# Substitutions in an antibody Fv against AriR

The site on AriR, a two-component-system connector protein from Enterobacter, poses a mixed chemical problem. Acidic side chains lie beside nonpolar helical surface, so a binder must cover the hydrophobic groups while compensating any carboxylates it removes from water. Every structure and effect described here is predicted, and none rests on a binding measurement.

Target sequence: MSKAMTQQTYNFEALHDKGLAEHFLNAGRHLNGEAEVLGSAIRCILLTGDNLSNKEIILQLIHALEITEEPEACDVIRNTLEIVVGFTRDDI

Starting Fv: VH: EVQLQQSGAELVRPGASVKLSCTTSGFSITEHYLHWVKQRPEQGLEWIGRLSRNLGERKYDPKFQGKATITVDTSSNTAYLHLSSLTSEDTAVYYCDGSSGLFFLRYWGPGTSVTVSS VL: DIVMTQSPSSLTVTTGEKVTMTCKSSQSLFNPFFLGNSLTWYQQKPGQSPKLLIYWASNRDSGVPDRFTGSGSGTDFTLSISGVQAEDLAVYYCQNYKYSPLTFGAGTKLELK

Predicted starting complex, target first:
Amino acid sequence: MSKAMTQQTYNFEALHDKGLAEHFLNAGRHLNGEAEVLGSAIRCILLTGDNLSNKEIILQLIHALEITEEPEACDVIRNTLEIVVGFTRDDI
Amino acid sequence: EVQLQQSGAELVRPGASVKLSCTTSGFSITEHYLHWVKQRPEQGLEWIGRLSRNLGERKYDPKFQGKATITVDTSSNTAYLHLSSLTSEDTAVYYCDGSSGLFFLRYWGPGTSVTVSS
Amino acid sequence: DIVMTQSPSSLTVTTGEKVTMTCKSSQSLFNPFFLGNSLTWYQQKPGQSPKLLIYWASNRDSGVPDRFTGSGSGTDFTLSISGVQAEDLAVYYCQNYKYSPLTFGAGTKLELK
Repeated sequence: MSKAMTQQTYNFEALHDKGLAEHFLNAGRHLNGEAEVLGSAIRCILLTGDNLSNKEIILQLIHALEITEEPEACDVIRNTLEIVVGFTRDDI
Repeated sequence: EVQLQQSGAELVRPGASVKLSCTTSGFSITEHYLHWVKQRPEQGLEWIGRLSRNLGERKYDPKFQGKATITVDTSSNTAYLHLSSLTSEDTAVYYCDGSSGLFFLRYWGPGTSVTVSS
Repeated sequence: DIVMTQSPSSLTVTTGEKVTMTCKSSQSLFNPFFLGNSLTWYQQKPGQSPKLLIYWASNRDSGVPDRFTGSGSGTDFTLSISGVQAEDLAVYYCQNYKYSPLTFGAGTKLELK
């Protein structure tokens, strides 16, 4: 099974936040690493059986920052977190 | 298409300094990480350091602290590697390399040969 | 610093043979968030810049032939070439990209008889 399976396992259209989904679907190569990070967070949430929400994504990204040693990846995760927070209302 | 262009070969005397350039096309230098890698025939590949996209941060292998300095001119999409107090151990090919953010050096420049004649 | 140990230092083979080379890191390169190992293989042909071959230990870059297979996890990684061709003459480097400073193995030189 080659690399073609990893990015295609998760669909950003499954996100309840359609603005967030469109932001990543339309970004192309400008957010290539951030899209992969978001896909990884979605995978983690779905594997645990939790509901997919922006707040759960934020928690996964915070956890990812705690366990990721790769310096460039940390920067990309932080940027992804910033984007998701920007689409997230305080009461939702 | 992403491409990296590097400055031409340098022949220098011991004790001098050189400034190597790397110009990016197909992406803004501020959108990707730019790394410098040294290669001597007997030593293989050595990572010198990187210029981070988001904060303009420079990180270096401690072995190159004081030897190498990375600077950038964002208006020309050009990064520079400054090498000081050159010795015969600095004779090598120096690559600039681009990373799109995760886990590998995808784009490699053609390399700049630096020869420090004793 | 993470030490990357490649073995053997060189291989001499005939075209069509299978080649296996190893790369060991002094610490685990596994990242549980990405479910992958931050280990990269590069191919450097004579007179050329290195070229990305395998990323995340097992993913071939675009355009890399199927005969190249990366495997392994944690600290032990393998690059295999099934049916070596003349164009595969190169030095193969593994790289740690989990821990700073980024470090390379010393390389495995593939030579043809």

Numbering runs sequentially along each chain. Binder residues carry VH or VL, and unprefixed residues belong to AriR. Each round modifies the parent, the best design so far.

## Round 1

VL Ser38Lys with VL Lys98Asn is predicted to be very harmful. In the parent, VL Ser38 hydrogen-bonds to Glu70 and VL Lys98 forms a salt bridge with it. The variant has no reliable placement, possibly because Glu70 loses both established partners.

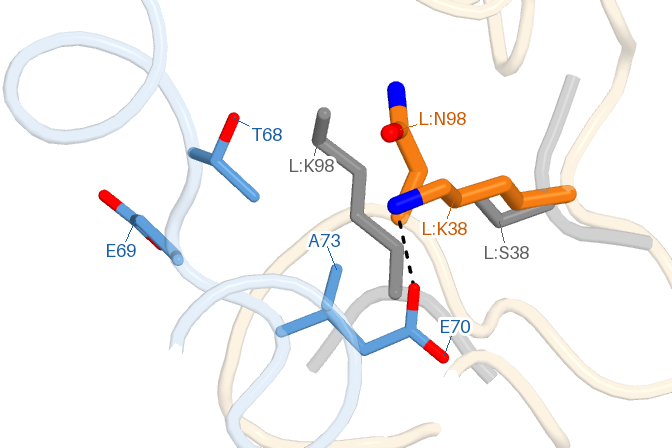
VL Lys98Asn and VL Ser38Lys are shown with old side chains gray, new ones orange, and target Thr68, Glu69, Glu70 and Ala73 blue. Here and below, any dashes link polar atoms that lie close in one sampled model; the description keeps to bonds found in a majority of the models.

## Round 2

Combining VH Arg50Ile, VL Pro32Val and VL Leu35Lys gives a far inferior design by the score. The original residues rest against Glu72, Ile67 and Arg43, respectively. No dependable complex emerges. Removing positive charge near Glu72 and adding it near Arg43 could both contribute.

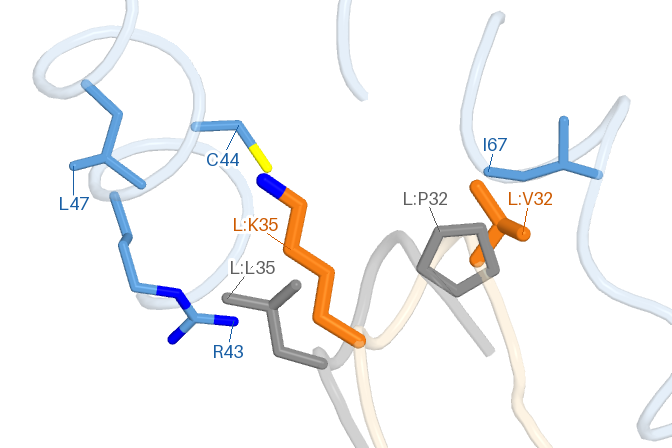
VL Leu35Lys and VL Pro32Val are overlaid on the parent's pose near Arg43 and Ile67.

## Round 3

VH Gly101Phe is predicted to be strongly harmful. This CDR-H3 glycine only grazes Glu72, yet its replacement leaves the binding mode uncertain. The loop may need glycine's small size or backbone freedom.

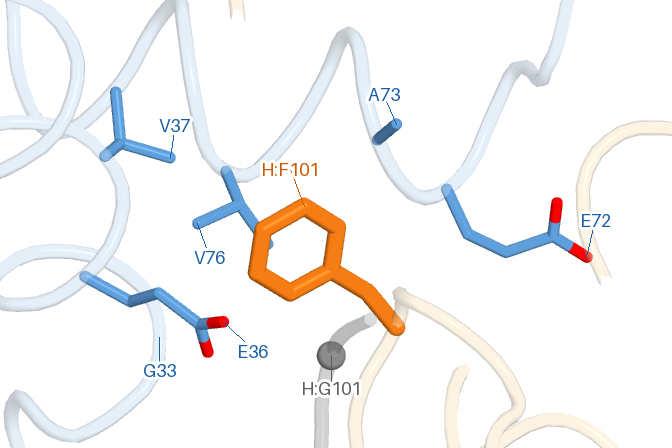
VH Gly101Phe appears with Gly33, Glu36, Glu72 and Val76.

## Round 4

VL Lys98Arg is superior by the score and is carried forward. Arginine keeps the salt bridge and backbone hydrogen bond to Glu70, gives up packing against Glu69, and adds a hydrogen bond to the Ile67 backbone. Its branched guanidinium group probably helps by offering more donor directions with the same charge.

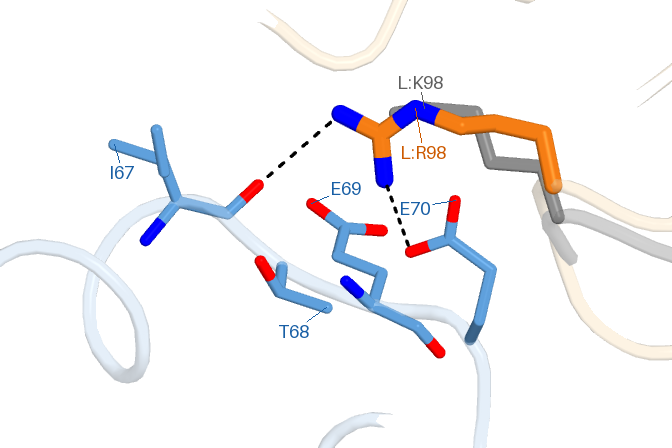
VL Lys98Arg is drawn beside Ile67, Thr68, Glu69 and Glu70.

## Round 5

VH Glu31Asp, VL Phe33Tyr and VL Arg98His together are predicted to be very harmful. In the parent, VH Glu31 has no persistent contact, VL Phe33 covers Val37, Ser40, Ala41 and Ala64, and VL Arg98 pairs with Glu70. The variant cannot be placed reliably. A buried hydroxyl and a shorter, mostly neutral histidine are both plausible liabilities.

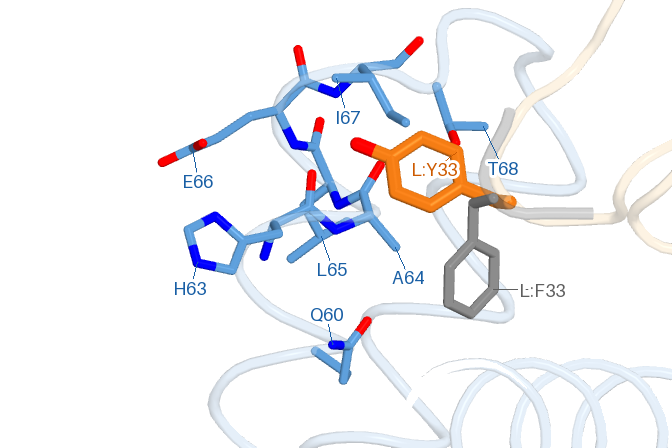
VL Phe33Tyr is superimposed on the parent's pose near Gln60, Ala64 and Ile67.

## Round 6

With VL Asn31Leu and VL Leu35Tyr, the design is far inferior by the score. VL Asn31 hydrogen-bonds to Thr68 and Glu70, while VL Leu35 lies against Arg43. The new contacts are uncertain, but a leucine side chain cannot make asparagine's hydrogen bonds, which may explain part of the loss.

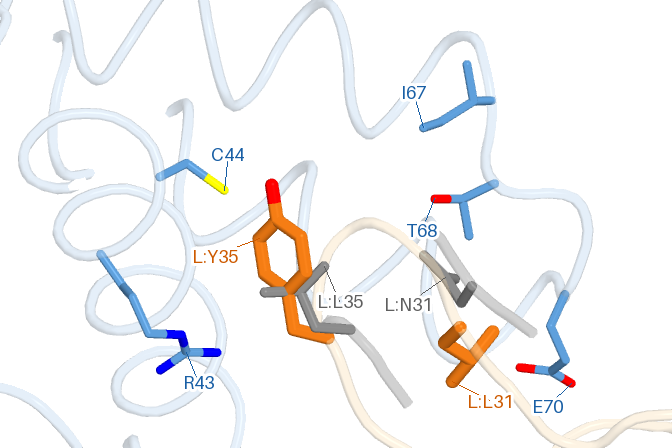
VL Asn31Leu and VL Leu35Tyr appear with Arg43, Thr68 and Glu70.

## Round 7

VH Leu102Tyr is predicted to be strongly harmful in this parent. The leucine contacts Glu72 and Val76, whereas the variant lacks a trustworthy pose. The larger ring may fit poorly into these particular surroundings.

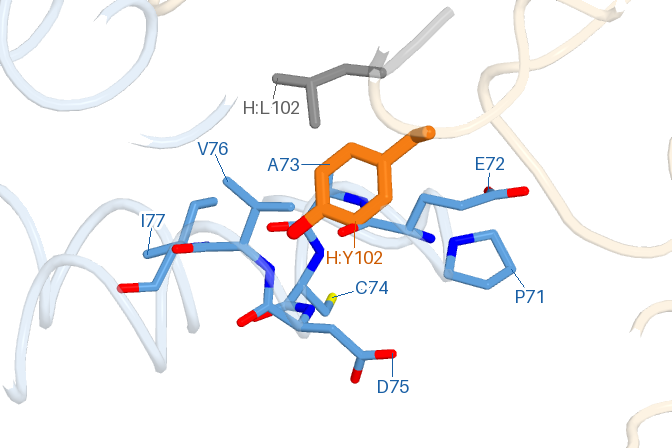
VH Leu102Tyr is overlaid on the parent's pose near Glu72, Asp75 and Val76.

## Round 8

VH Leu102Lys plus VL Tyr99Trp is far inferior by the score. The replaced leucine meets Glu72 and Val76, and the replaced tyrosine meets Glu69. Charge beside Val76 could be costly, but without a reliable complex neither substitution can be singled out.

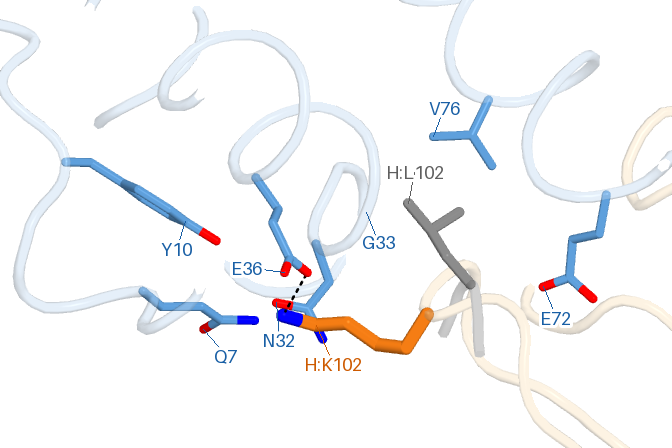
VH Leu102Lys is shown with Asn32, Glu36, Glu72 and Val76.

## Round 9

VH Leu102Val is predicted to be very harmful. Leucine's packing against Glu72 and Val76 gives way to an uncertain binding mode. Valine is also nonpolar, so its shorter reach or branching near the backbone may be responsible.

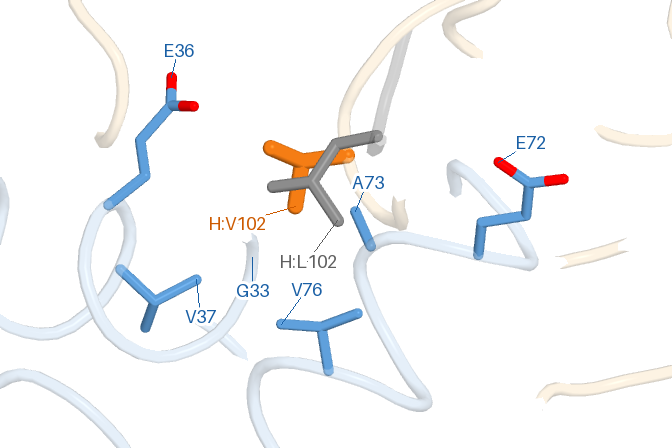
VH Leu102Val appears with Glu36, Glu72, Ala73 and Val76.

## Round 10

Pairing VL Phe33Tyr with VL Ser38Asp is far inferior by the score. In the parent, the phenylalanine covers the patch around Val37 and Ala41, and the serine hydrogen-bonds to Glu70. No convincing pose results. Aspartate may repel Glu70, and the tyrosine hydroxyl may suit the largely nonpolar patch poorly.

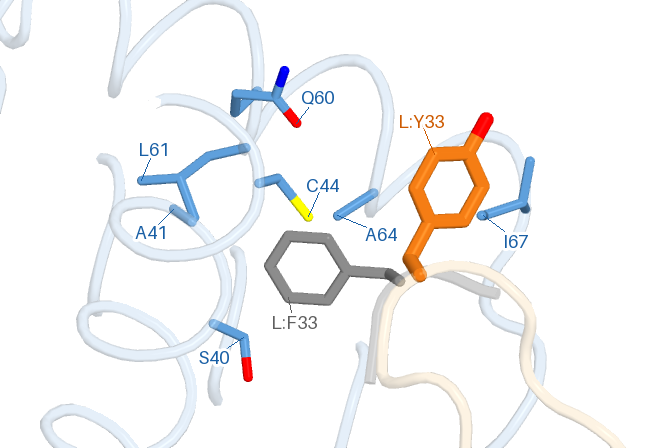
VL Phe33Tyr is laid onto the parent's pose beside Ser40, Ala41 and Ala64.

## Round 11

VL Leu35Met with VL Tyr99Lys is predicted to be helpful, and both enter the parent. Methionine only brushes Arg43, where leucine packed, and lysine lies against Glu69 as tyrosine did. Positive charge near the acidic loop may contribute, although the contacts do not clearly explain the gain.

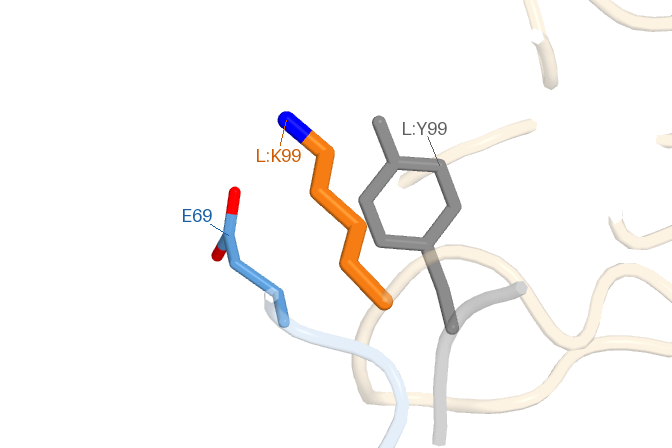
VL Tyr99Lys is drawn beside Glu69.

## Round 12

VH Gly101Ser with VH Leu102Asn is inferior by the score. Serine grazes Asn32 and Gly33 where glycine had no lasting contact, while asparagine loses leucine's packing against Val76. Elsewhere, VL Tyr97 releases Glu72 and VH Phe103 shifts from Glu70 to Val76. A new hydrogen bond from VL Trp56 to Glu36 and a salt bridge from VL Lys99 to Glu69 apparently fail to compensate.

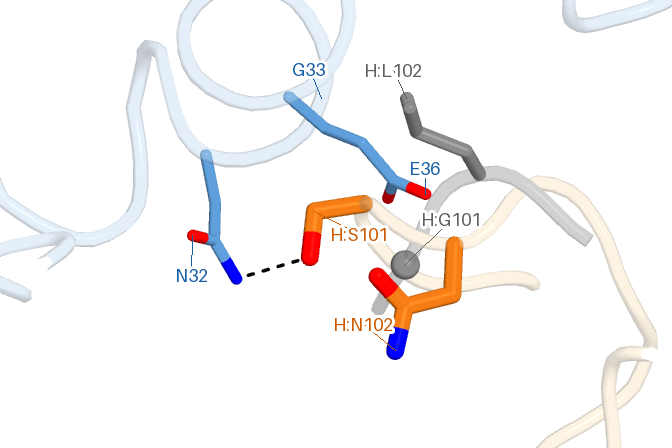
VH Leu102Asn and VH Gly101Ser appear near Asn32, Gly33 and Glu36, with the parent overlaid on the new pose.

## Round 13

VH Leu102Tyr, made in the current parent, is predicted to be harmful. Packing against Val76 is replaced by glancing contacts with Asn32, Glu36 and Glu72. VH Gly26 and VH Glu31 gain hydrogen bonds to Arg29 and His30, respectively. However, VH Phe103 again moves from Glu70 to Val76, and VL Tyr97 loses its hold on Glu72, which may outweigh those gains.

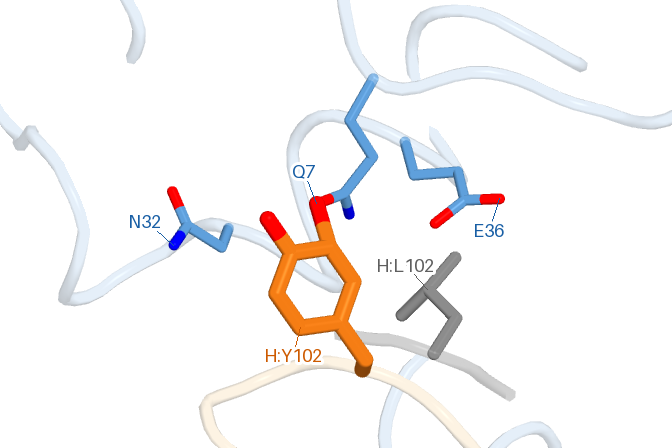
VH Leu102Tyr appears near Gln7, Asn32 and Glu36, with the parent laid onto the new pose.

## Round 14

VH Arg53Lys is inferior by the score. This CDR-H2 arginine lightly touches Asn79, whereas lysine makes no persistent contact. Arginine's longer reach may matter, but so faint a contact is a weak explanation.

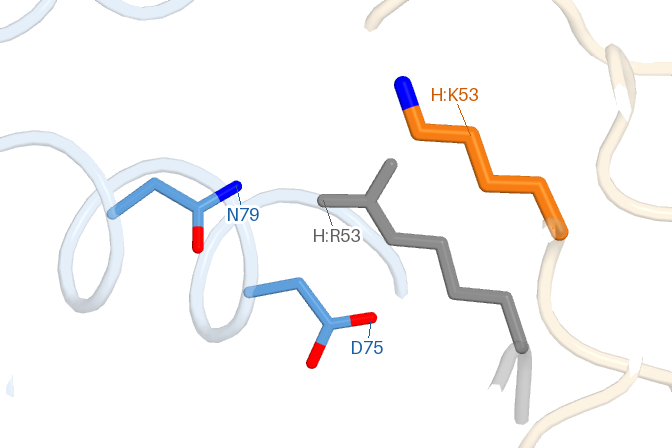
VH Arg53Lys is shown with Asp75 and Asn79.

## Round 15

Together, VH Leu105Lys, VL Arg98Lys and VL Lys99Tyr are predicted to be harmful. Neither residue at VH 105 engages the target steadily, and VL 99 stays against Glu69. VL Lys98 keeps the Glu70 salt bridge but lacks arginine's hydrogen bonds to the Ile67 and Glu70 backbones. VH Phe103 also leaves Glu70, and VL Leu102 leaves Pro71. The result agrees with round 4, although the three effects cannot be separated.

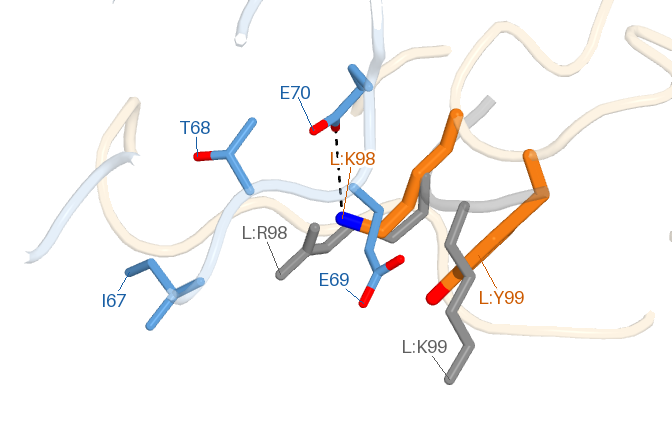
VL Arg98Lys and VL Lys99Tyr appear beside Ile67, Thr68, Glu69 and Glu70.

## Round 16

The combination of VH Leu102Tyr, VH Phe104Tyr and VL Tyr97Arg is superior by the score and is retained. VH 102 trades Val76 for Asn32. VH Tyr104 packs against Glu36 and hydrogen-bonds to it, where phenylalanine had no stable contact. VL Arg97 replaces tyrosine's hydrogen bond to Glu72 with a salt bridge. VH Gly26 and VH Phe27 also engage Arg29, and VH Phe103 shifts from Glu70 to Glu72.

Because VH Leu102Tyr alone is harmful in the same parent, the gain depends on one or both accompanying substitutions, plausibly through their new bonds to carboxylates.

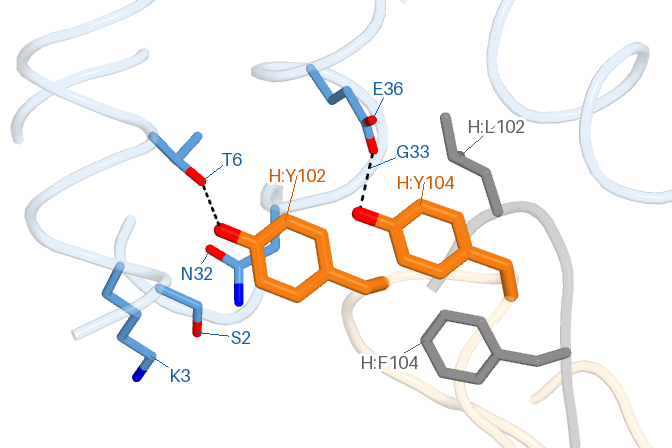
VH Leu102Tyr and VH Phe104Tyr appear near Lys3, Asn32 and Glu36, with the parent overlaid on the new pose.

## The final design and what the site favors

Round 16 yields the best design, far superior to the start by the score and with a confidently predicted interface. It carries VH Leu102Tyr, VH Phe104Tyr, VL Leu35Met, VL Tyr97Arg, VL Lys98Arg and VL Tyr99Lys.

Final Fv: VH: EVQLQQSGAELVRPGASVKLSCTTSGFSITEHYLHWVKQRPEQGLEWIGRLSRNLGERKYDPKFQGKATITVDTSSNTAYLHLSSLTSEDTAVYYCDGSSGYFYLRYWGPGTSVTVSS VL: DIVMTQSPSSLTVTTGEKVTMTCKSSQSLFNPFFMGNSLTWYQQKPGQSPKLLIYWASNRDSGVPDRFTGSGSGTDFTLSISGVQAEDLAVYYCQNRRKSPLTFGAGTKLELK

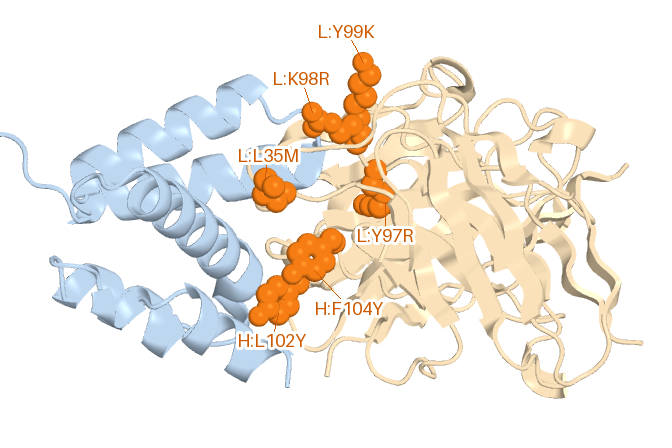
The final complex shows AriR in pale blue and the binder in pale orange, with side chains changed from the start as orange spheres.

The predictions favor cations and hydrogen-bond donors around Glu69, Glu70 and Glu72. Arginine at VL 98 is the only individually isolated gain. VL Arg97, VL Lys99 and VH Arg106 add modelled salt bridges, while VL Asn31, VL Ser38 and VH His35 supply hydrogen bonds. VH Tyr104 and VH Arg53 extend this chemistry to Glu36 and Glu34.

The helical surface is covered by aromatic rings: VL Phe33 and VL Phe34 around Val37, and VH Tyr33 and VH Phe103 around Val76.

The predictions disfavor bulk at VH 101, lysine at VH 53, and combinations that remove Glu70's partners or add a hydroxyl to VL Phe33. They also favor keeping leucine at VH 102 over valine or tyrosine alone, with tyrosine succeeding only alongside new partners for Glu36 and Glu72.